# Antibody substitutions at the edge of an HPr domain

The surface this antibody Fv covers comprises several β-strands, an adjoining charged loop and a short stretch of helix. It belongs to an HPr domain-containing protein from Paenibacillus.

Target: MKALKITMQTDGFPVLFAKQLSQAAAAYTSEIRIIWEERNIISDVKSILGLMALEVKKGTVLTLTFDGSDEEQAMELEKLFE

Starting design: VH: QVQLQESGPGLVKPSETLSLTCTVSGGSISRSDFSQGWIRQPPGKGLEWIGSILSRDLTSYNPSLKSRVTISVDTSKNQFSLKMNSMTAADTAVYYCARYKALELSPVNTKYLLVPLYWGQGTLVTVSS VL: QSALTQPPSVSGAPGQRVAISCTGSSAYIGAGEGVHWYQQLPRTAPKLLIYGNTIRLSGVPDRFSGSQSGTSASLVITGLQPEDEADYFCQSFDSTLNNKVFGTGTKVTVL

A model of the two together, with the target as the first chain:
């Protein structure tokens, strides 16, 4: 399993970003999750509904996890949070 | 079946460092749908969350304790640990280790919640001269 | 301080209904993660009963139910049994403290 921290650039996940991120994540076979550790919430990054259900604020730090055969390659998704 | 066991000293002097270890049996500590944590309870009082750890560098701490708390994991021993510096009498409590599991909150949203399903029996730590 | 407020004690005869309130600010009750409820029997570790306001764990009797409205959550025990005599704690996230906060606790006494 690989993991990294990201900082939200927006309040929540707007539908266009949720679609972009989930579609990019779907290219990988790894399980890709976003974890809001302070609130014990986990969402599947490949799910638009799972992303949009996170009501995070701009500046919130979240953890991305990548678990699978292509987990190293899947870490490129971090770039979408810049 | 998953079991947790706390180990460490029951008595700590003021200003010293508490060091506790939790040994997990019946399941791997390294699974991504689990996290490990520490919760304490002063005698006759309520519960206080101390912090949790998913992996070596993925920790979350109670902001009021963060400056003096370190939680770590040793996957080779299937253990996780608590260090708490600068202990005072106010830190006298039963210390529980707990294992959080990701449970489904909504099948429609693929949303999960980490909840503390597994608890150790607790260990009383007394801070006294 | 911003602890979740619970009544110190409630009591009922066997078979009766008791309710335990858990009150906080609107900032941290009714959020997406909801309120969790724990039972603590004497000299034992807490046990999670209900998470996400209403979801019972497997093995928890259906006489235990949870609800949330506004800044308040409630645990209801119907058909009160002698073995339900315990301390009960709510838990939620407090966004003002940025912390996972437990309630003050309620002792349930079975008369």
């Amino acid at each position: 399993m690989k993991a990294l921290k990201i900082t939200m650039q927006t309040d929540g996940f707007p539908v266009l970003f949720a679609k972009q991120l989930s579609q990019a994540a779907a290219a990988y076979t790894s399980e890709i999750r976003i974890i809001w550790e302070e609130r014990n919430i986990i969402s599947d990054v490949k799910s638009i509904l799972g992303l949009m259900a996170l009501e995070v604020k701009k500046g919130t730090v979240l953890t991305l996890t990548f678990d699978g055969s292509d987990e190293e390659q899947a870490m490129e998704l971090e770039k979408l949070f810049e | 079946q998953v079991q947790l066991q706390e180990s460490g000293p029951g008595l700590v002097k003021p200003s010293e460092t508490l060091s506790l270890t939790c040994t997990v049996s019946g399941g791997s500590i390294s699974r991504s749908d689990f996290s490990q944590g520490w919760i304490r309870q002063p005698p006759g009082k309520g519960l206080e969350w101390i912090g949790s750890i998913l992996s070596r560098d993925l920790t979350s701490y109670n902001p009021s304790l963060k400056s003096r708390v370190t939680i770590s994991v040793d996957t080779s021993k299937n253990q996780f640990s608590l260090k708490m510096n600068s202990m005072t009498a106010a830190d006298t409590a039963v210390y529980y280790c707990a294992r959080y599991k990701a449970l489904e909150l909504s099948p429609v949203n693929t949303k999960y919640l980490l909840v503390p399903l597994y608890w150790g029996q607790g260990t009383l730590v007394t801070v006294s001269s | 301080q911003s602890a979740l407020t619970q009544p110190p004690s409630v009591s009922g005869a066997p078979g009766q209904r008791v309710a335990i309130s858990c009150t906080g600010s609107s900032a941290y009750i009714g959020a997406g993660e909801g309120v969790h409820w724990y039972q603590q029997l004497p000299r034992t570790a807490p046990k999670l009963l209900i998470y996400g306001n209403t979801i019972r764990l497997s093995g928890v009797p259906d006489r235990f139910s949870g609800s949330q409205s506004g800044t308040s959550a409630s645990l209801v025990i119907t058909g009160l049994q002698p073995e339900d005599e315990a301390d009960y704690f709510c838990q939620s996230f407090d966004s003002t403290l940025n912390n996972k906060v437990f309630g003050t606790g309620t002792k349930v006494t079975v008369l």

Numbering runs sequentially along each chain; antibody residues are marked heavy or light. Structures and binding outcomes alike come from computed models, not measurements. Each variant is made from, and compared with, the best design so far.

## 1. Heavy T59N, light E33W and light K100H

Heavy T59 grazes target K5 and E37, while light E33 forms a salt bridge with target R39. Light K100 hydrogen-bonds to target N40 and the E37 backbone. The variant is predicted to bind more weakly and is dropped. Its placement is uncertain, but losing both charged partners of the target loop is a plausible cause.

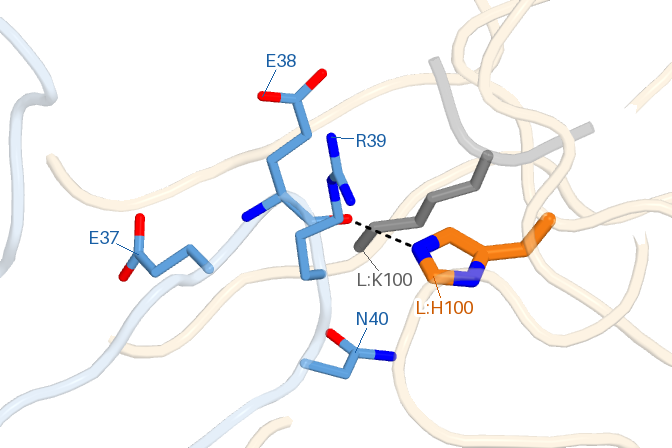
Light K100H near target E37–N40, with the old side chain gray, the new one orange and target residues blue. Each close-up shows one of several predicted models, with close polar atoms joined by dashes; a bond that most other predictions lack is treated as absent in the text.

## 2. Heavy V108D, light A31W and light N98Y

The original residues only brush target L49, R39 and E38, respectively. Predicted binding weakens, and the variant is discarded. Without a reliable model of the complex, neither the added charge nor the bulky rings can be singled out.

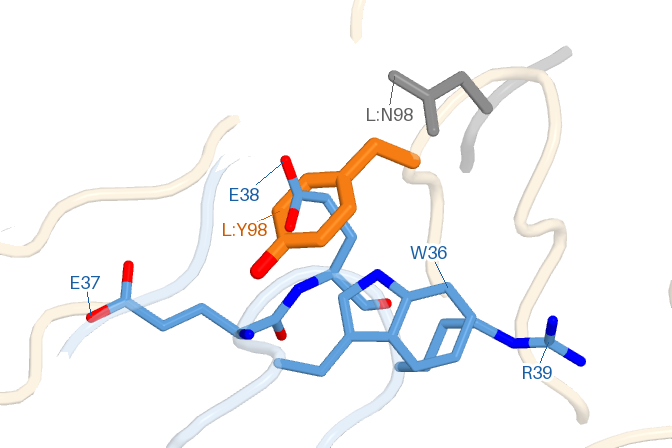
Light N98Y beside target W36–R39, overlaid on the earlier design's pose.

## 3. Heavy S55G

Heavy S55, in CDR-H2, has no lasting target contact. Predicted binding is essentially unchanged, so serine stays. Glycine just reaches target M1, and the hydroxyl appears dispensable.

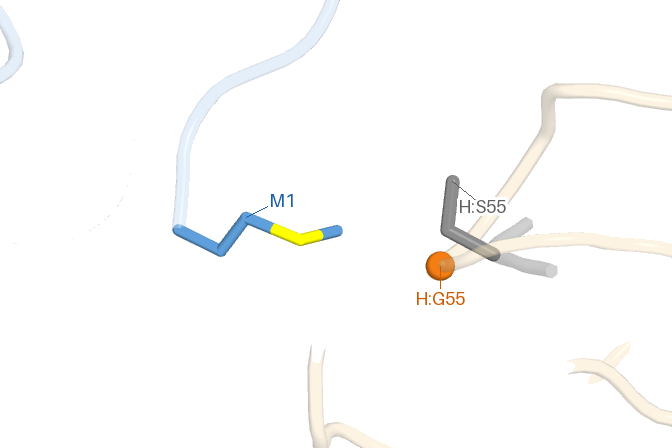
Heavy S55G near target M1.

## 4. Heavy L54M and light K100R

Heavy L54 skims target I35, E37 and T65; light K100 bonds to the target loop and rests against E38 and N40. The variant is predicted to bind about as tightly and is not adopted. Methionine meets target M1 and I35, and arginine preserves the hydrogen bonds, probably because it too is a long, positive donor. Reduced packing by this residue and heavy L113 may offset any gain.

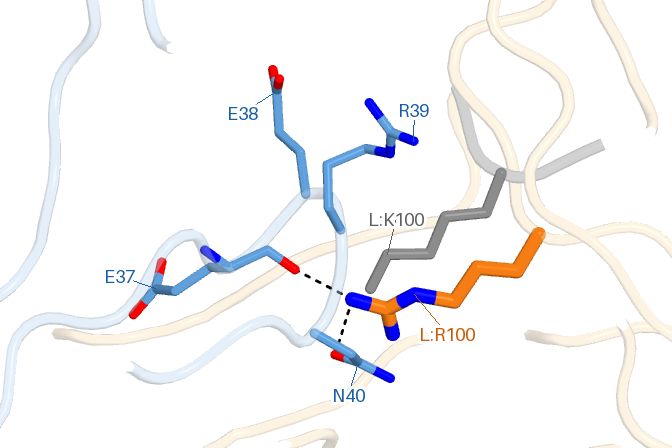
Light K100R beside target E37–N40.

## 5. Heavy L58F, S60Y and T110G

Heavy L58 lies against target A3, K5 and T63, heavy S60 grazes target E37 and E38, and heavy T110 hydrogen-bonds to target S47. This combination is predicted to bind far more tightly and becomes the best design so far.

Phenylalanine extends the contact to target L4, while tyrosine leans on target E37 and hydrogen-bonds to T63. Glycine forms a backbone hydrogen bond with target D44, and heavy N109 now engages target S47 and L49, although some CDR-H3 packing is lost. The rings probably cover the sheet more fully while glycine lets CDR-H3 settle against the strand edge, but their contributions cannot be separated.

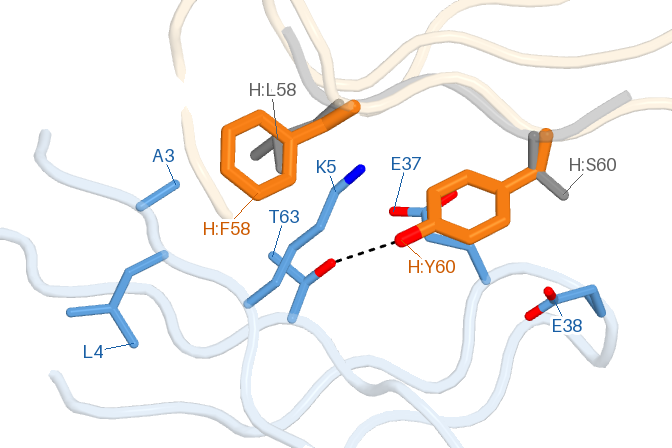
Heavy L58F and S60Y with target A3, L4, K5, E37, E38 and T63.

## 6. Heavy Y112I, light F93E and light K100L

Heavy Y112 pairs its backbone with target I42 and contacts its side chain. Light F93 rests on target R39, and light K100 bonds to target E37 and N40. Far weaker binding is predicted, and the variant is rejected. No dependable pose emerges, though leucine cannot reproduce lysine's side-chain hydrogen bonds, and both lost rings may matter.

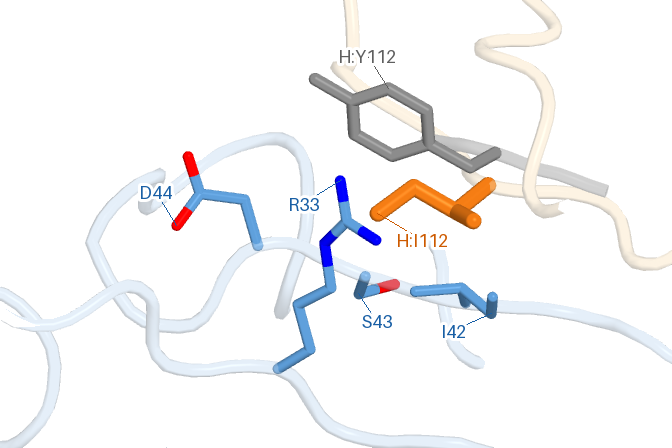
Heavy Y112I with target R33 and I42–D44, overlaid on the earlier design's pose.

## 7. Heavy Y60D and light F93L

Heavy Y60 bridges target E37 and T63, and light F93 lies against target R39. The pair is predicted to bind much more weakly and is set aside. The structure is uncertain, but aspartate could repel target E37, and leucine lacks an aromatic face for the arginine.

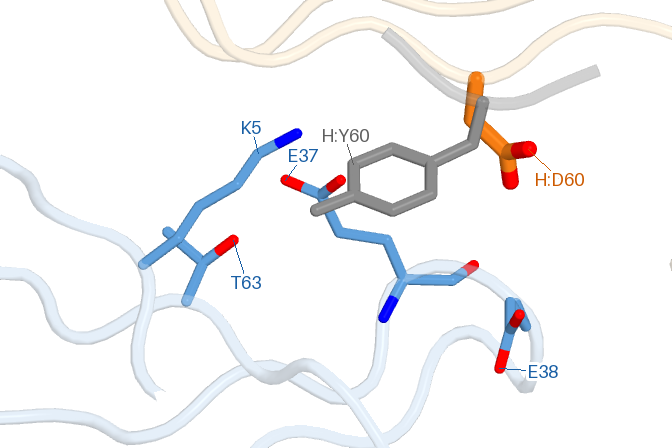
Heavy Y60D near target K5, E37, E38 and T63.

## 8. Heavy S30I, S52G and Y112W

The serines lightly touch target M1 and E37, respectively, while heavy Y112 pairs with target I42. Predicted binding falls sharply, so none is kept. With no trustworthy pose, the cause is unresolved. Both variants replacing heavy Y112 fare badly, but each carries other substitutions.

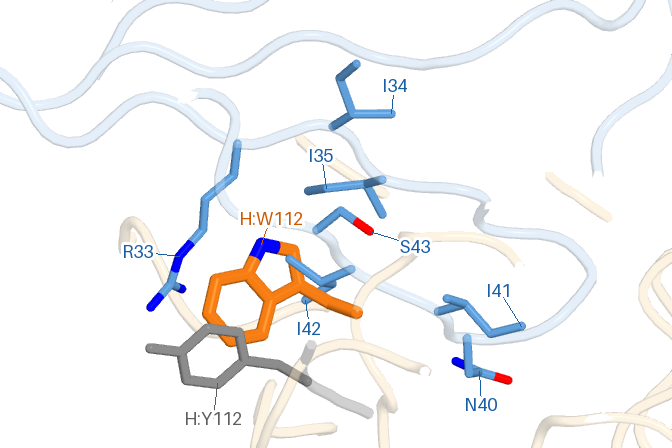
Heavy Y112W with target R33–I35 and N40–S43, overlaid on the earlier design's pose.

## 9. Heavy F58Y

Heavy F58 covers target A3, L4, K5 and T63. The variant is predicted to bind far more weakly, and phenylalanine stays. Tyrosine loses the contact with target L4. Its added hydroxyl may displace the ring or be buried without a partner, suggesting a snug, nonpolar site.

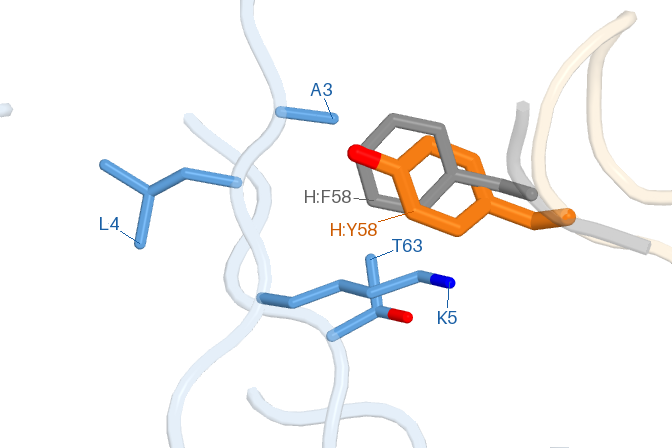
Heavy F58Y against target A3, L4, K5 and T63.

## 10. Heavy S32G, F58I and Y60W

Heavy S32 contacts target M1, heavy F58 covers the sheet, and heavy Y60 hydrogen-bonds to target T63. The prediction is for weaker binding, and the variant is dropped. Isoleucine reaches the same residues as phenylalanine, but tryptophan loses the hydrogen bond and glycine only grazes target M1 and D67. CDR-H3 also loosens against target I41 and I42. These losses apparently outweigh new hydrogen bonds from heavy S52 and T59 to target E37 and K5.

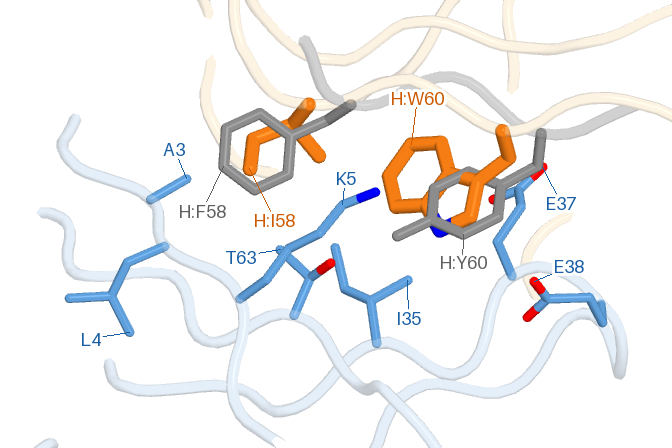
Heavy F58I and Y60W with target A3–K5, I35, E37, E38 and T63.

## 11. Heavy S35Y and F58Q

Heavy S35 brushes target E37, and heavy F58 spans target A3–K5 and T63. Much weaker binding is expected, so neither substitution is retained. Tyrosine finds no stable target contact, and glutamine gives up target L4 and K5. This again suggests that polarity suits heavy position 58 poorly, although S35Y may contribute.

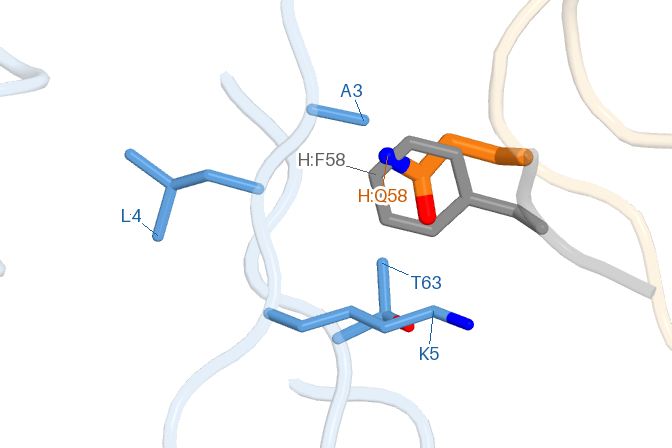
Heavy F58Q near target A3, L4, K5 and T63.

## 12. Heavy N109L and light S95D

Heavy N109 touches target L49 and bonds through its backbone to S47 and G50; light S95 has no persistent contact. The variant is predicted to bind more tightly, and both substitutions are carried forward. Aspartate adds a salt bridge to target R39. Leucine keeps the S47 bond and L49 contact, though the G50 bond is not seen here. Charge pairing, a more hydrophobic partner for target L49, or both could explain the gain.

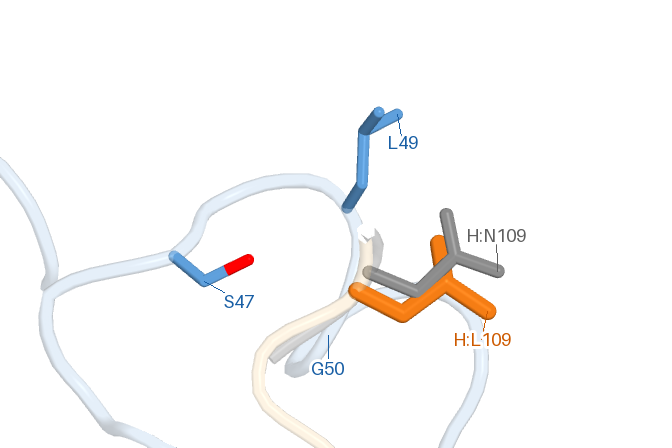
Heavy N109L beside target S47, L49 and G50.

## 13. Heavy S55A

Heavy S55 still makes no consistent target contact. With alanine, the design is predicted to bind more weakly, so serine remains. Alanine skims target M1 and A3, and some new contacts form nearby, but heavy S32 and D57 lose hydrogen bonds to target D67 and K5. Since glycine was tolerated in the starting design, a shift in the loop seems likelier than a need for the hydroxyl.

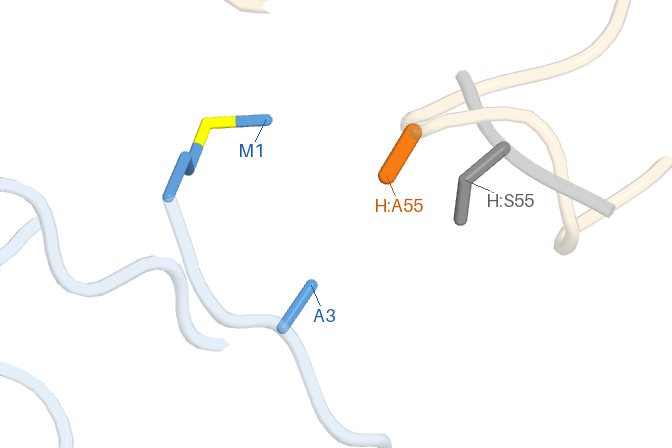
Heavy S55A near target M1 and A3.

## 14. Heavy L114T

Heavy L114 bonds through its backbone to target N40 and nestles against N40 and I42. Predicted binding is far weaker, and leucine is retained. Threonine keeps the backbone pairing and the I42 contact, and offers target N40 a side-chain hydrogen bond, but no longer packs against it. A short polar group apparently cannot replace leucine's nonpolar bulk.

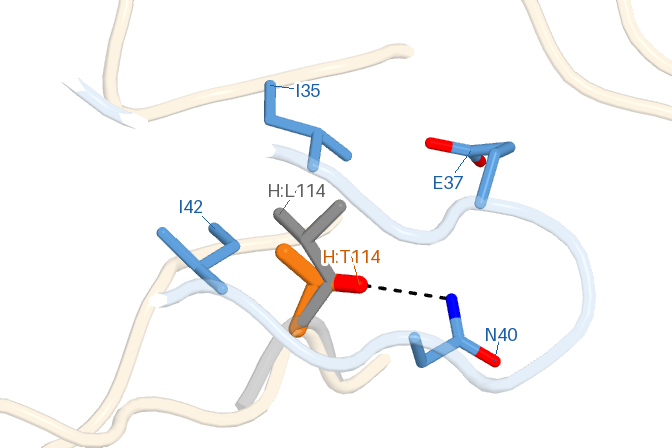
Heavy L114T with target I35, E37, N40 and I42.

## 15. Heavy K111L

Heavy K111 makes only glancing contact with target I41 and I42. The variant is predicted to bind more tightly and is adopted. Leucine settles against target S43 and G50, probably filling an uncharged space between strand and helix where lysine's charge is of little use.

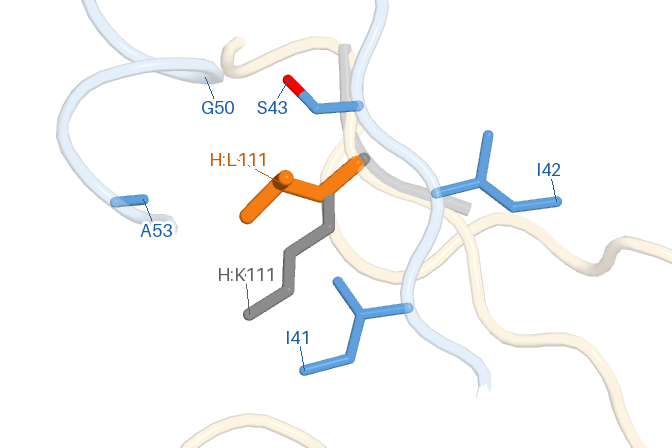
Heavy K111L with target I41–S43, G50 and A53.

## What the target asks of a binder

The best design overall carries heavy L58F, S60Y, N109L, T110G and K111L with light S95D. It has a confidently modelled interface and is predicted to bind far more tightly than the starting design.

Final design: VH: QVQLQESGPGLVKPSETLSLTCTVSGGSISRSDFSQGWIRQPPGKGLEWIGSILSRDFTYYNPSLKSRVTISVDTSKNQFSLKMNSMTAADTAVYYCARYKALELSPVLGLYLLVPLYWGQGTLVTVSS VL: QSALTQPPSVSGAPGQRVAISCTGSSAYIGAGEGVHWYQQLPRTAPKLLIYGNTIRLSGVPDRFSGSQSGTSASLVITGLQPEDEADYFCQSFDDTLNNKVFGTGTKVTVL

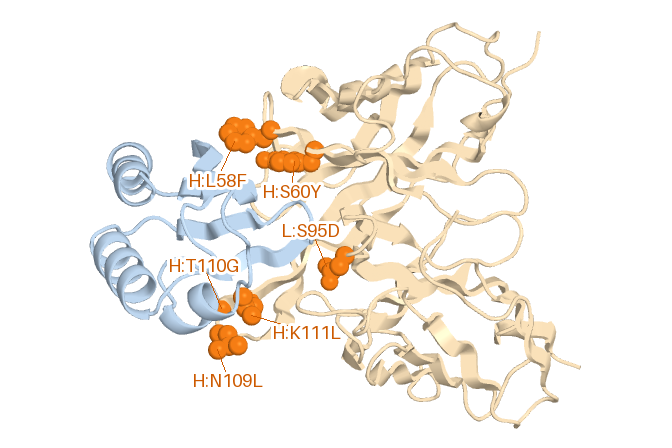
The final complex, with the target pale blue, the binder pale orange and side chains that differ from the start as orange spheres.

Along target N40–D44, the predictions favor backbone pairing by heavy G110, Y112 and L114, with leucines at heavy 109, 111 and 114 covering the strand and neighboring helix. On the sheet, they favor phenylalanine at heavy 58 and tyrosine at heavy 60, within reach of target T63. At the charged loop, they favor acidic light E33 and D95 and aromatic light F93 around target R39, with lysine, or perhaps arginine, at light 100.

The clearest things to avoid, each tested alone, are tyrosine at heavy 58, threonine at heavy 114 and, less severely, alanine at heavy 55. Combined substitutions also caution against an acid at heavy 60, replacing heavy Y112, or removing the charged partners of the target loop.